The target is a Rieske domain-containing protein from Pseudomonadota, and the sequence shown may be just one domain of it. Rieske domains typically hold an iron-sulfur cluster using cysteines and histidines. The binder is an antibody Fv, a heavy and a light variable domain. Nobody has made or tested any binder described here; structures and binding effects alike are computed.

Target sequence: MDKKQAASEWIRVCNITEIPDDMGFKLQIENDYAIAAFRVGQEYFVVEDKCTHGAASLSEGFIEGFEIECPFHGGKFDLRSGKPTAFPCTLSIQTHEVRIEENALYALIYLDKIQPENNDR

Starting design: VH: EVQLVESGGGLVQPGGSLRLSCAASGFDFRRGDIHWVRQAPGKGLEWVAYILARVGTTDYADSVKGRFTISADTSKNTAYLQMNSLRAEDTAVYYCSRLQGDKEDNSLKAYWGQGTLVTVSS VL: DIQMTQSPSSLSASVGDRVTITCRASQAIDDDLAWYQQKPGKAPKLLIYAADKLQSGVPSRFSGSGSGTDFTLTISSLQPEDFATYYCQSIYWYLTFGQGTKVEIK

Numbering runs sequentially along each chain as shown. The site combines loops (D22, M23, K50, H53 to A55, G61, P71 to H73, F87, P88), strands (F62, E64, E69, C70, G74) and one helical residue, E60. It therefore offers greasy surface around P71, F72 and F87, and acids at E60, E64 and E69. Each mutant below is compared with the working design, the best so far.

Problem: I'd welcome your opinion on whether heavy R54K/G101Y, in CDR-H2 and CDR-H3, pushes the predicted affinity up or down.

Solution: Neither direction, it seems; the working design stays. R54's side chain H-bonds to the backbone of target D22, E60 and G61 and rests on F62. K54 keeps D22 and G61 only. Y101 retains G101's backbone-to-backbone H-bond with H73 and adds contact with A86 and F87. Perhaps the small loss and gain offset each other.

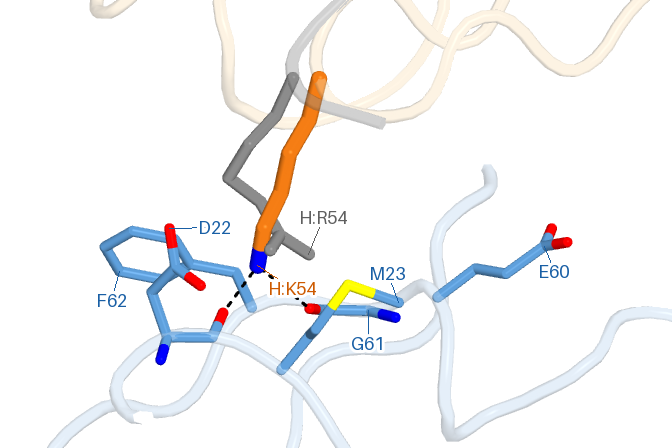
Heavy R54K, old side chain gray and new one orange, with target D22, M23, E60, G61 and F62 in blue. Only one of the repeated predictions is pictured each time, with dashes for its possible hydrogen bonds; the text goes by what most predictions agree on, which may be fewer bonds.

Problem: How does the heavy D28L mutant, in CDR-H1, stack up against the working design on predicted binding?

Solution: Behind it, so the swap is dropped. D28 only grazes target F62, and L28 has no steady contact at all. So slight a change in contacts does not really explain the predicted loss.

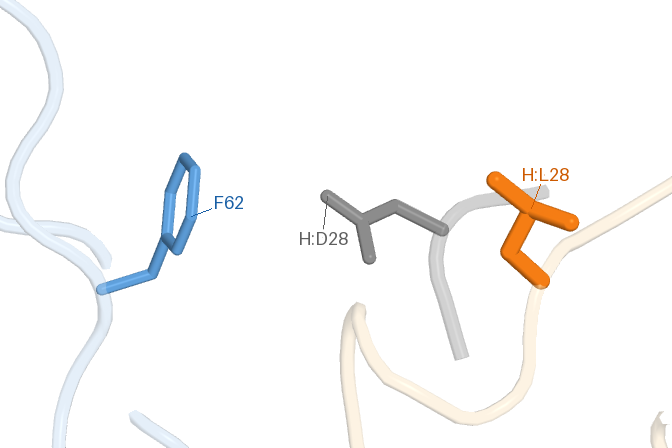
Heavy D28L beside target F62.

Problem: Is the heavy Q100R/G101Y mutant, with both swaps in CDR-H3, predicted to be the better binder?

Solution: Yes, predicted better, and it becomes the working design. Q100 makes only marginal contact with the target, whereas R100 forms a salt bridge with E69 and lies against G74. Y101 keeps the backbone H-bond with H73 and reaches F87. In exchange, heavy D33 loses an H-bond to H73's backbone and light Y49 loses F87. A positive charge facing an acid is a likely contributor, though the two swaps are not separated.

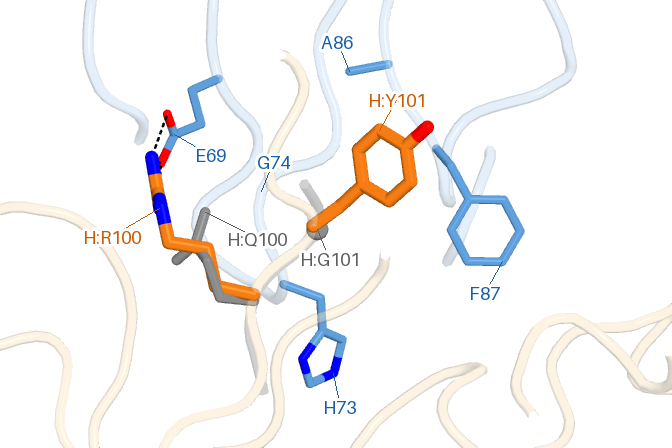
Heavy G101Y and Q100R near target E69, H73, G74, A86 and F87.

Problem: Does heavy V55T/Y101D with light D32E favour predicted binding or disfavour it?

Solution: Disfavours it, by a wide margin; the working design stands. Before the change, V55 (CDR-H2) touches M23, Y101 (CDR-H3) pairs with H73 and covers F87, and light D32 (CDR-L1) H-bonds to H53. The mutant's modelled placement is too uncertain to read new contacts from. Losing the aromatic ring at 101 may hurt, but three swaps share the result.

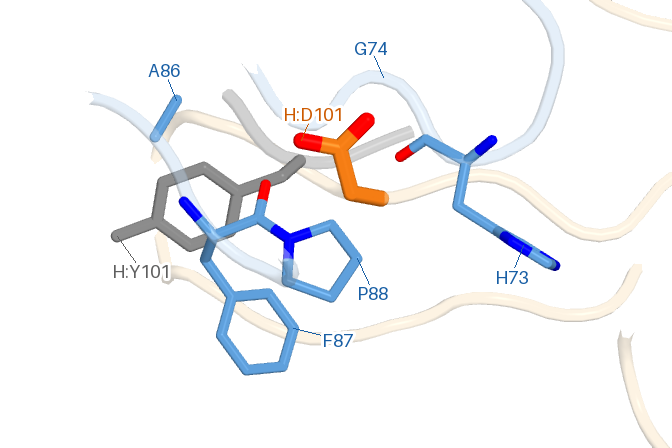
Heavy Y101D near target H73, G74, A86, F87 and P88.

Problem: Your opinion, please: does heavy L99R/R100G, in CDR-H3, push the predicted affinity up or down?

Solution: Down, and far down, so neither swap is kept. In the working design L99 sits against H73, while R100 bridges to E69 and touches G74. The mutant has no trustworthy modelled pose. Glycine cannot supply R100's charge, which plausibly matters, but the part played by L99R is unknown.

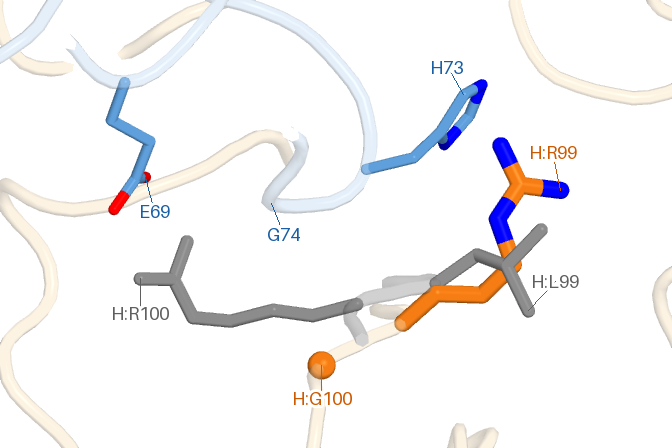
Heavy R100G and L99R, laid onto the earlier design's pose, with target E69, H73 and G74.

Problem: How does the heavy L52P mutant, in CDR-H2, compare with the working design on predicted binding?

Solution: Far behind it; L52 remains. L52 packs against P71 and F72, and P52 has no steady contact. Nearby, D33 loses F72, R54 loses its H-bond to E60's backbone and V55 loses M23. A new H-bond from Y50 to P71's backbone does not make up for this. Proline is smaller and more rigid than leucine, which probably disturbs the loop as well as the contact.

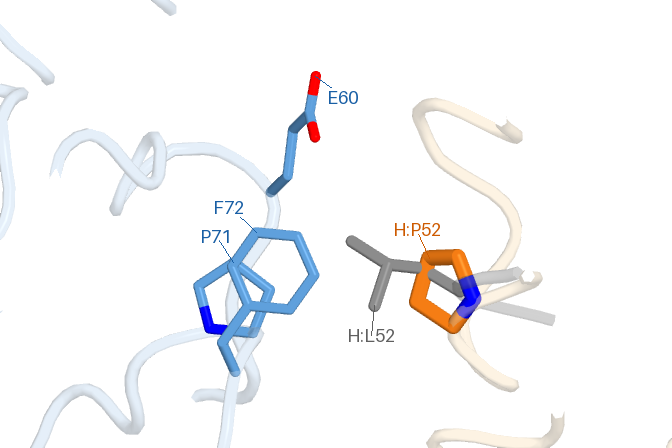
Heavy L52P near target E60, P71 and F72.

Problem: Is the heavy R31K/L52K mutant, spanning CDR-H1 and CDR-H2, predicted to be the better binder?

Solution: No, predicted far worse, and the working design is unchanged. R31 makes salt bridges with E64 and E69 and packs on F62; L52 covers P71 and F72. The mutant's pose is unreliable, so its contacts cannot be described. K31 keeps the positive charge, whereas K52 puts a charge against greasy surface, a possible cause that this pair cannot prove.

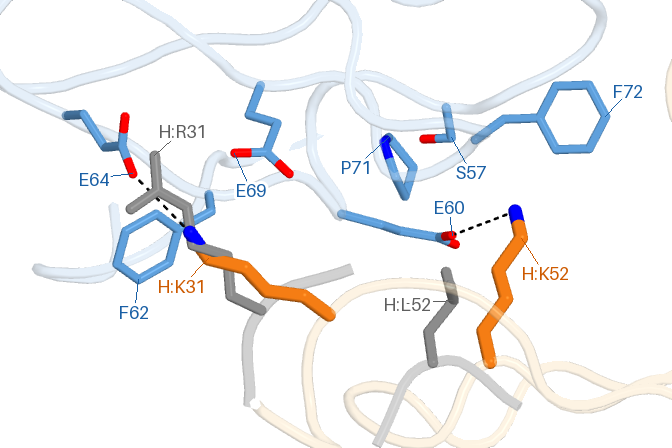
Heavy R31K and L52K near target S57, E60, F62, E64, E69, P71 and F72.

Problem: Does heavy R54K alone, in CDR-H2, favour predicted binding or disfavour it?

Solution: Neither, it seems, and R54 stays. K54 gives up the H-bond to E60's backbone but keeps those to D22 and G61. Elsewhere D33 regains an H-bond to H73's backbone and Y101 touches A86. Lysine preserves the positive charge, which may be why so little changes.

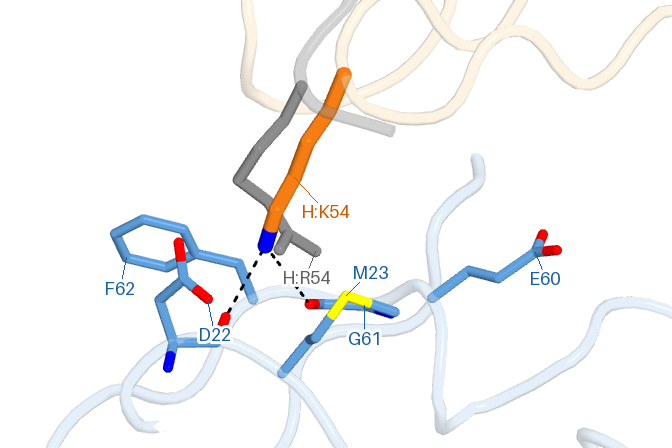
Heavy R54K near target D22, M23, E60, G61 and F62.

Problem: Would you say heavy D33Q (CDR-H1) with light D31N (CDR-L1) and W93G (CDR-L3) pushes the predicted affinity up or down?

Solution: Up, and all three swaps join the working design. Q33 still packs on F72, as D33 does. Light residue 31 has no steady contact before or after. Light W93 gives up A55, and G93 merely skims F72 and H73. Heavy R100 and Y101 both gain contact with H73. Removing two negative charges may suit a site rich in acids, but the credit cannot be divided.

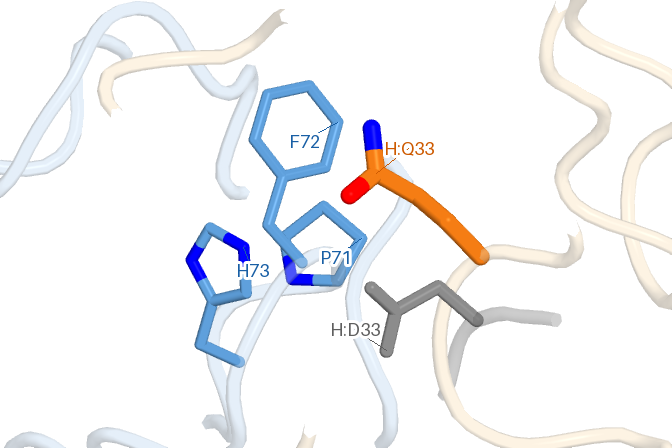
Heavy D33Q near target P71, F72 and H73.

Problem: How does the light I91D mutant, in CDR-L3, stack up against the working design on predicted binding?

Solution: Ahead of it, so D91 is carried forward. I91 scarcely meets H73, while D91 H-bonds to it. Neighbouring light Y92 also gains an H-bond to K50 and contact with A55. An acidic side chain plausibly suits polar histidine better than a greasy one does.

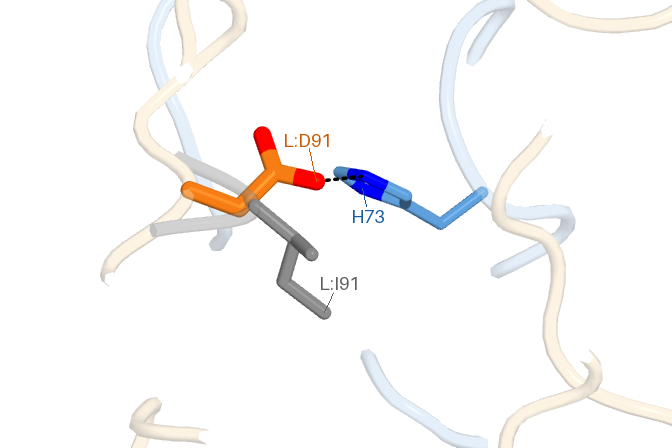
Light I91D beside target H73.

Problem: Is the heavy R31N/R100L/Y101T mutant, in CDR-H1 and CDR-H3, predicted to be the better binder?

Solution: No, predicted far worse; the working design holds. N31 keeps F62 but loses the salt bridges with E64 and E69. L100 loses the bridge to E69, an H-bond to F72's backbone and contact with H73. T101 still H-bonds to H73's backbone and touches F87, but not P88. Heavy Y50 also leaves F72, while heavy L99 and L108 gain H73. Losing two positive charges opposite acids is the likeliest reason, though the swaps are not isolated.

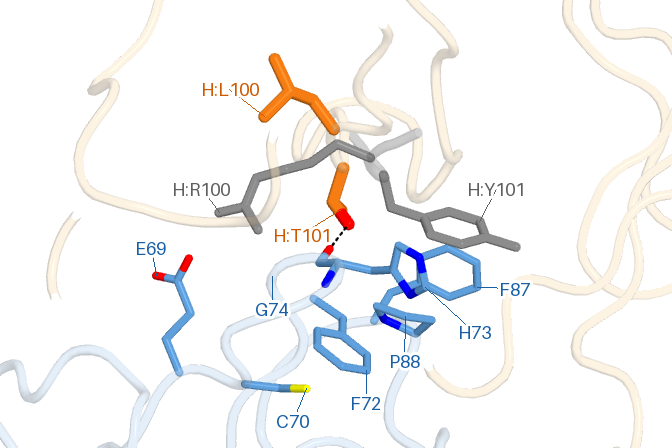
Heavy Y101T and R100L near target E69, C70, F72, H73, G74, F87 and P88.

Problem: Does heavy G32Y/N106T with light Y92W favour predicted binding or disfavour it?

Solution: Disfavours it, strongly, and nothing is kept. G32 (CDR-H1) loses its backbone-to-backbone H-bond with P71, and N106 (CDR-H3) its contact with F87. Light W92 (CDR-L3) still covers G54 and A55 but drops the H-bond to K50. The whole modelled pose shifts, pulling heavy L52 off P71 and F72. Tyrosine's bulk in place of glycine may be responsible, but the trio leaves this open.

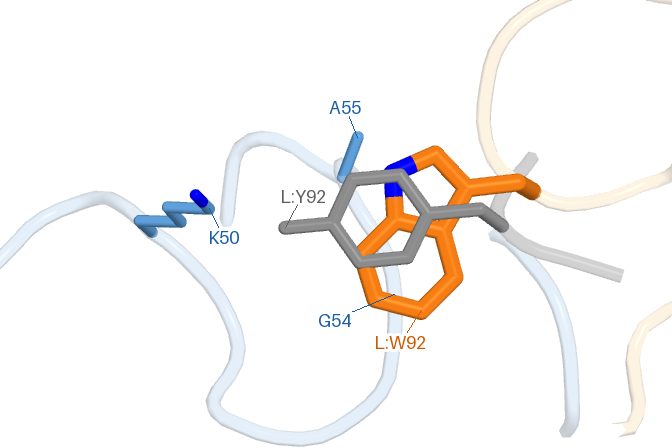
Light Y92W near target K50, G54 and A55.

Problem: What is your view of heavy T57Y with light Y92N: does it push the predicted affinity up or down?

Solution: Down, so the working design stays. Y57 (CDR-H2) still packs on E60 but loses T57's H-bond to it. Light N92 (CDR-L3) loses K50 and G54 and just brushes A55. Heavy G32 also loses its H-bond with P71. Asparagine is smaller than tyrosine and has no ring, which may account for part of the drop.

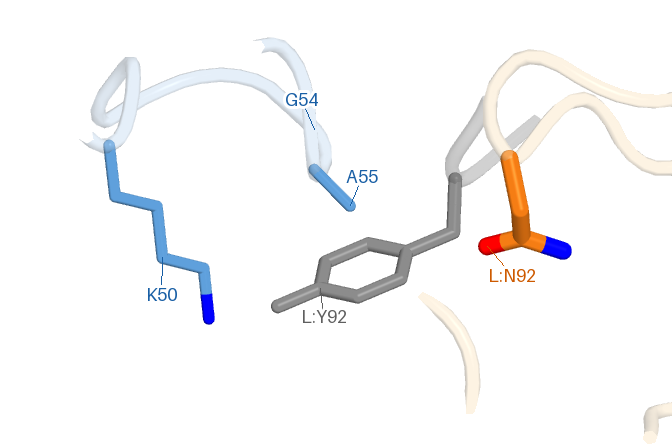
Light Y92N near target K50, G54 and A55.

Problem: How does the heavy Y50T mutant, in CDR-H2, compare with the working design on predicted binding?

Solution: Behind it; Y50 is retained. Y50 packs on F72, and T50 has no steady contact. Light Y92 also moves, trading K50 for H53. Threonine has no aromatic ring to set against F72, the probable reason for the loss.

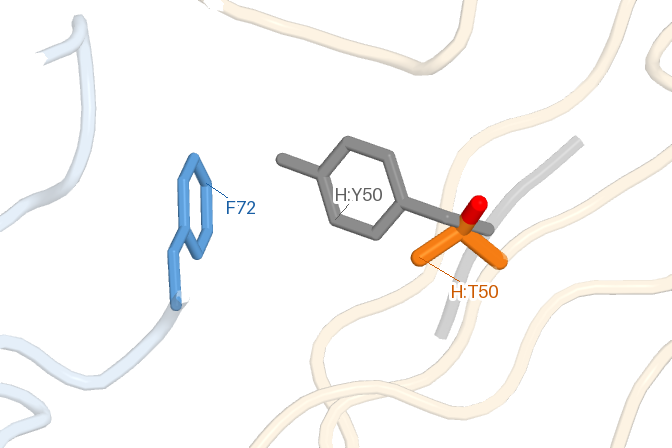
Heavy Y50T beside target F72.

Problem: Is the heavy R54K/V55L mutant, in CDR-H2, predicted to be the better binder?

Solution: No, predicted worse, and neither swap is adopted. K54 loses only the H-bond to E60's backbone, and L55 touches M23 and E60 just as V55 does. Since R54K alone made no clear difference in an earlier background, suspicion falls on the larger leucine, but the contacts do not show why.

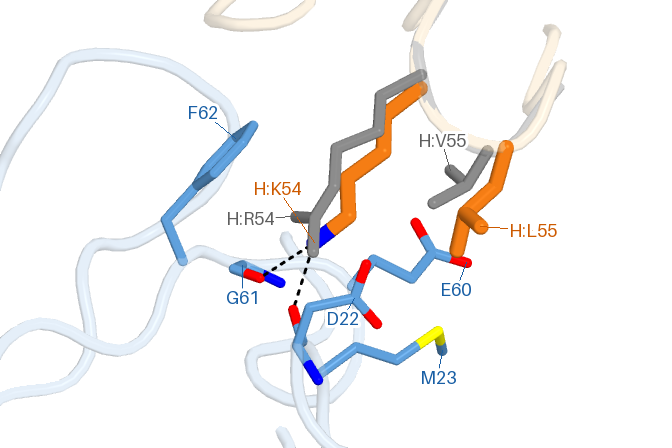
Heavy R54K and V55L near target D22, M23, E60, G61 and F62.

The best design overall is therefore the start plus heavy D33Q/Q100R/G101Y and light D31N/W93G/I91D. It is predicted to bind far better than the start.

Final design: VH: EVQLVESGGGLVQPGGSLRLSCAASGFDFRRGQIHWVRQAPGKGLEWVAYILARVGTTDYADSVKGRFTISADTSKNTAYLQMNSLRAEDTAVYYCSRLRYDKEDNSLKAYWGQGTLVTVSS VL: DIQMTQSPSSLSASVGDRVTITCRASQAIDNDLAWYQQKPGKAPKLLIYAADKLQSGVPSRFSGSGSGTDFTLTISSLQPEDFATYYCQSDYGYLTFGQGTKVEIK

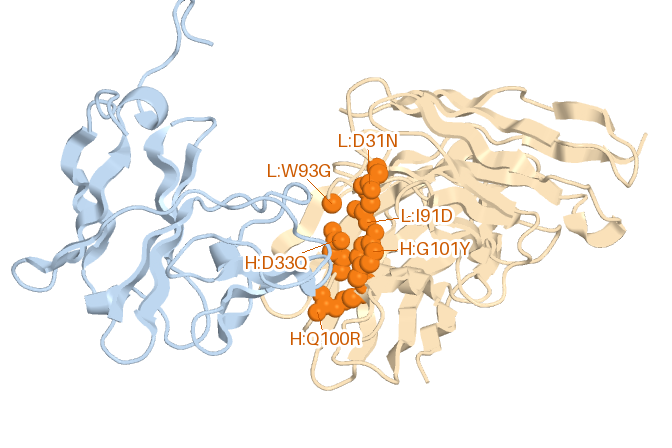
The whole final complex, target pale blue and binder pale orange, with side chains that differ from the start as orange spheres.

What does this target want from a binder? The predictions favor a greasy centre: heavy L52 against P71 and F72, with aromatic Y50 on F72. Proline at 52 and threonine at 50 each lose ground alone. Around that centre, positive charge suits the acids: R31 facing E64 and E69, and R100 facing E69. Every mutant lacking either arginine fares far worse, though always with other swaps present. At heavy 54, arginine and lysine look interchangeable. Heavy V55 and T57 are best left alone, on bundled evidence. At heavy 101, tyrosine is favored over aspartate or threonine, again only in combinations. On the light chain, D91 suits H73, the clearest single gain, and Y92 appears worth keeping for K50, G54 and A55. Avoid heavy D28L, and be wary of bulk at heavy G32, where the warning comes from one combined mutant.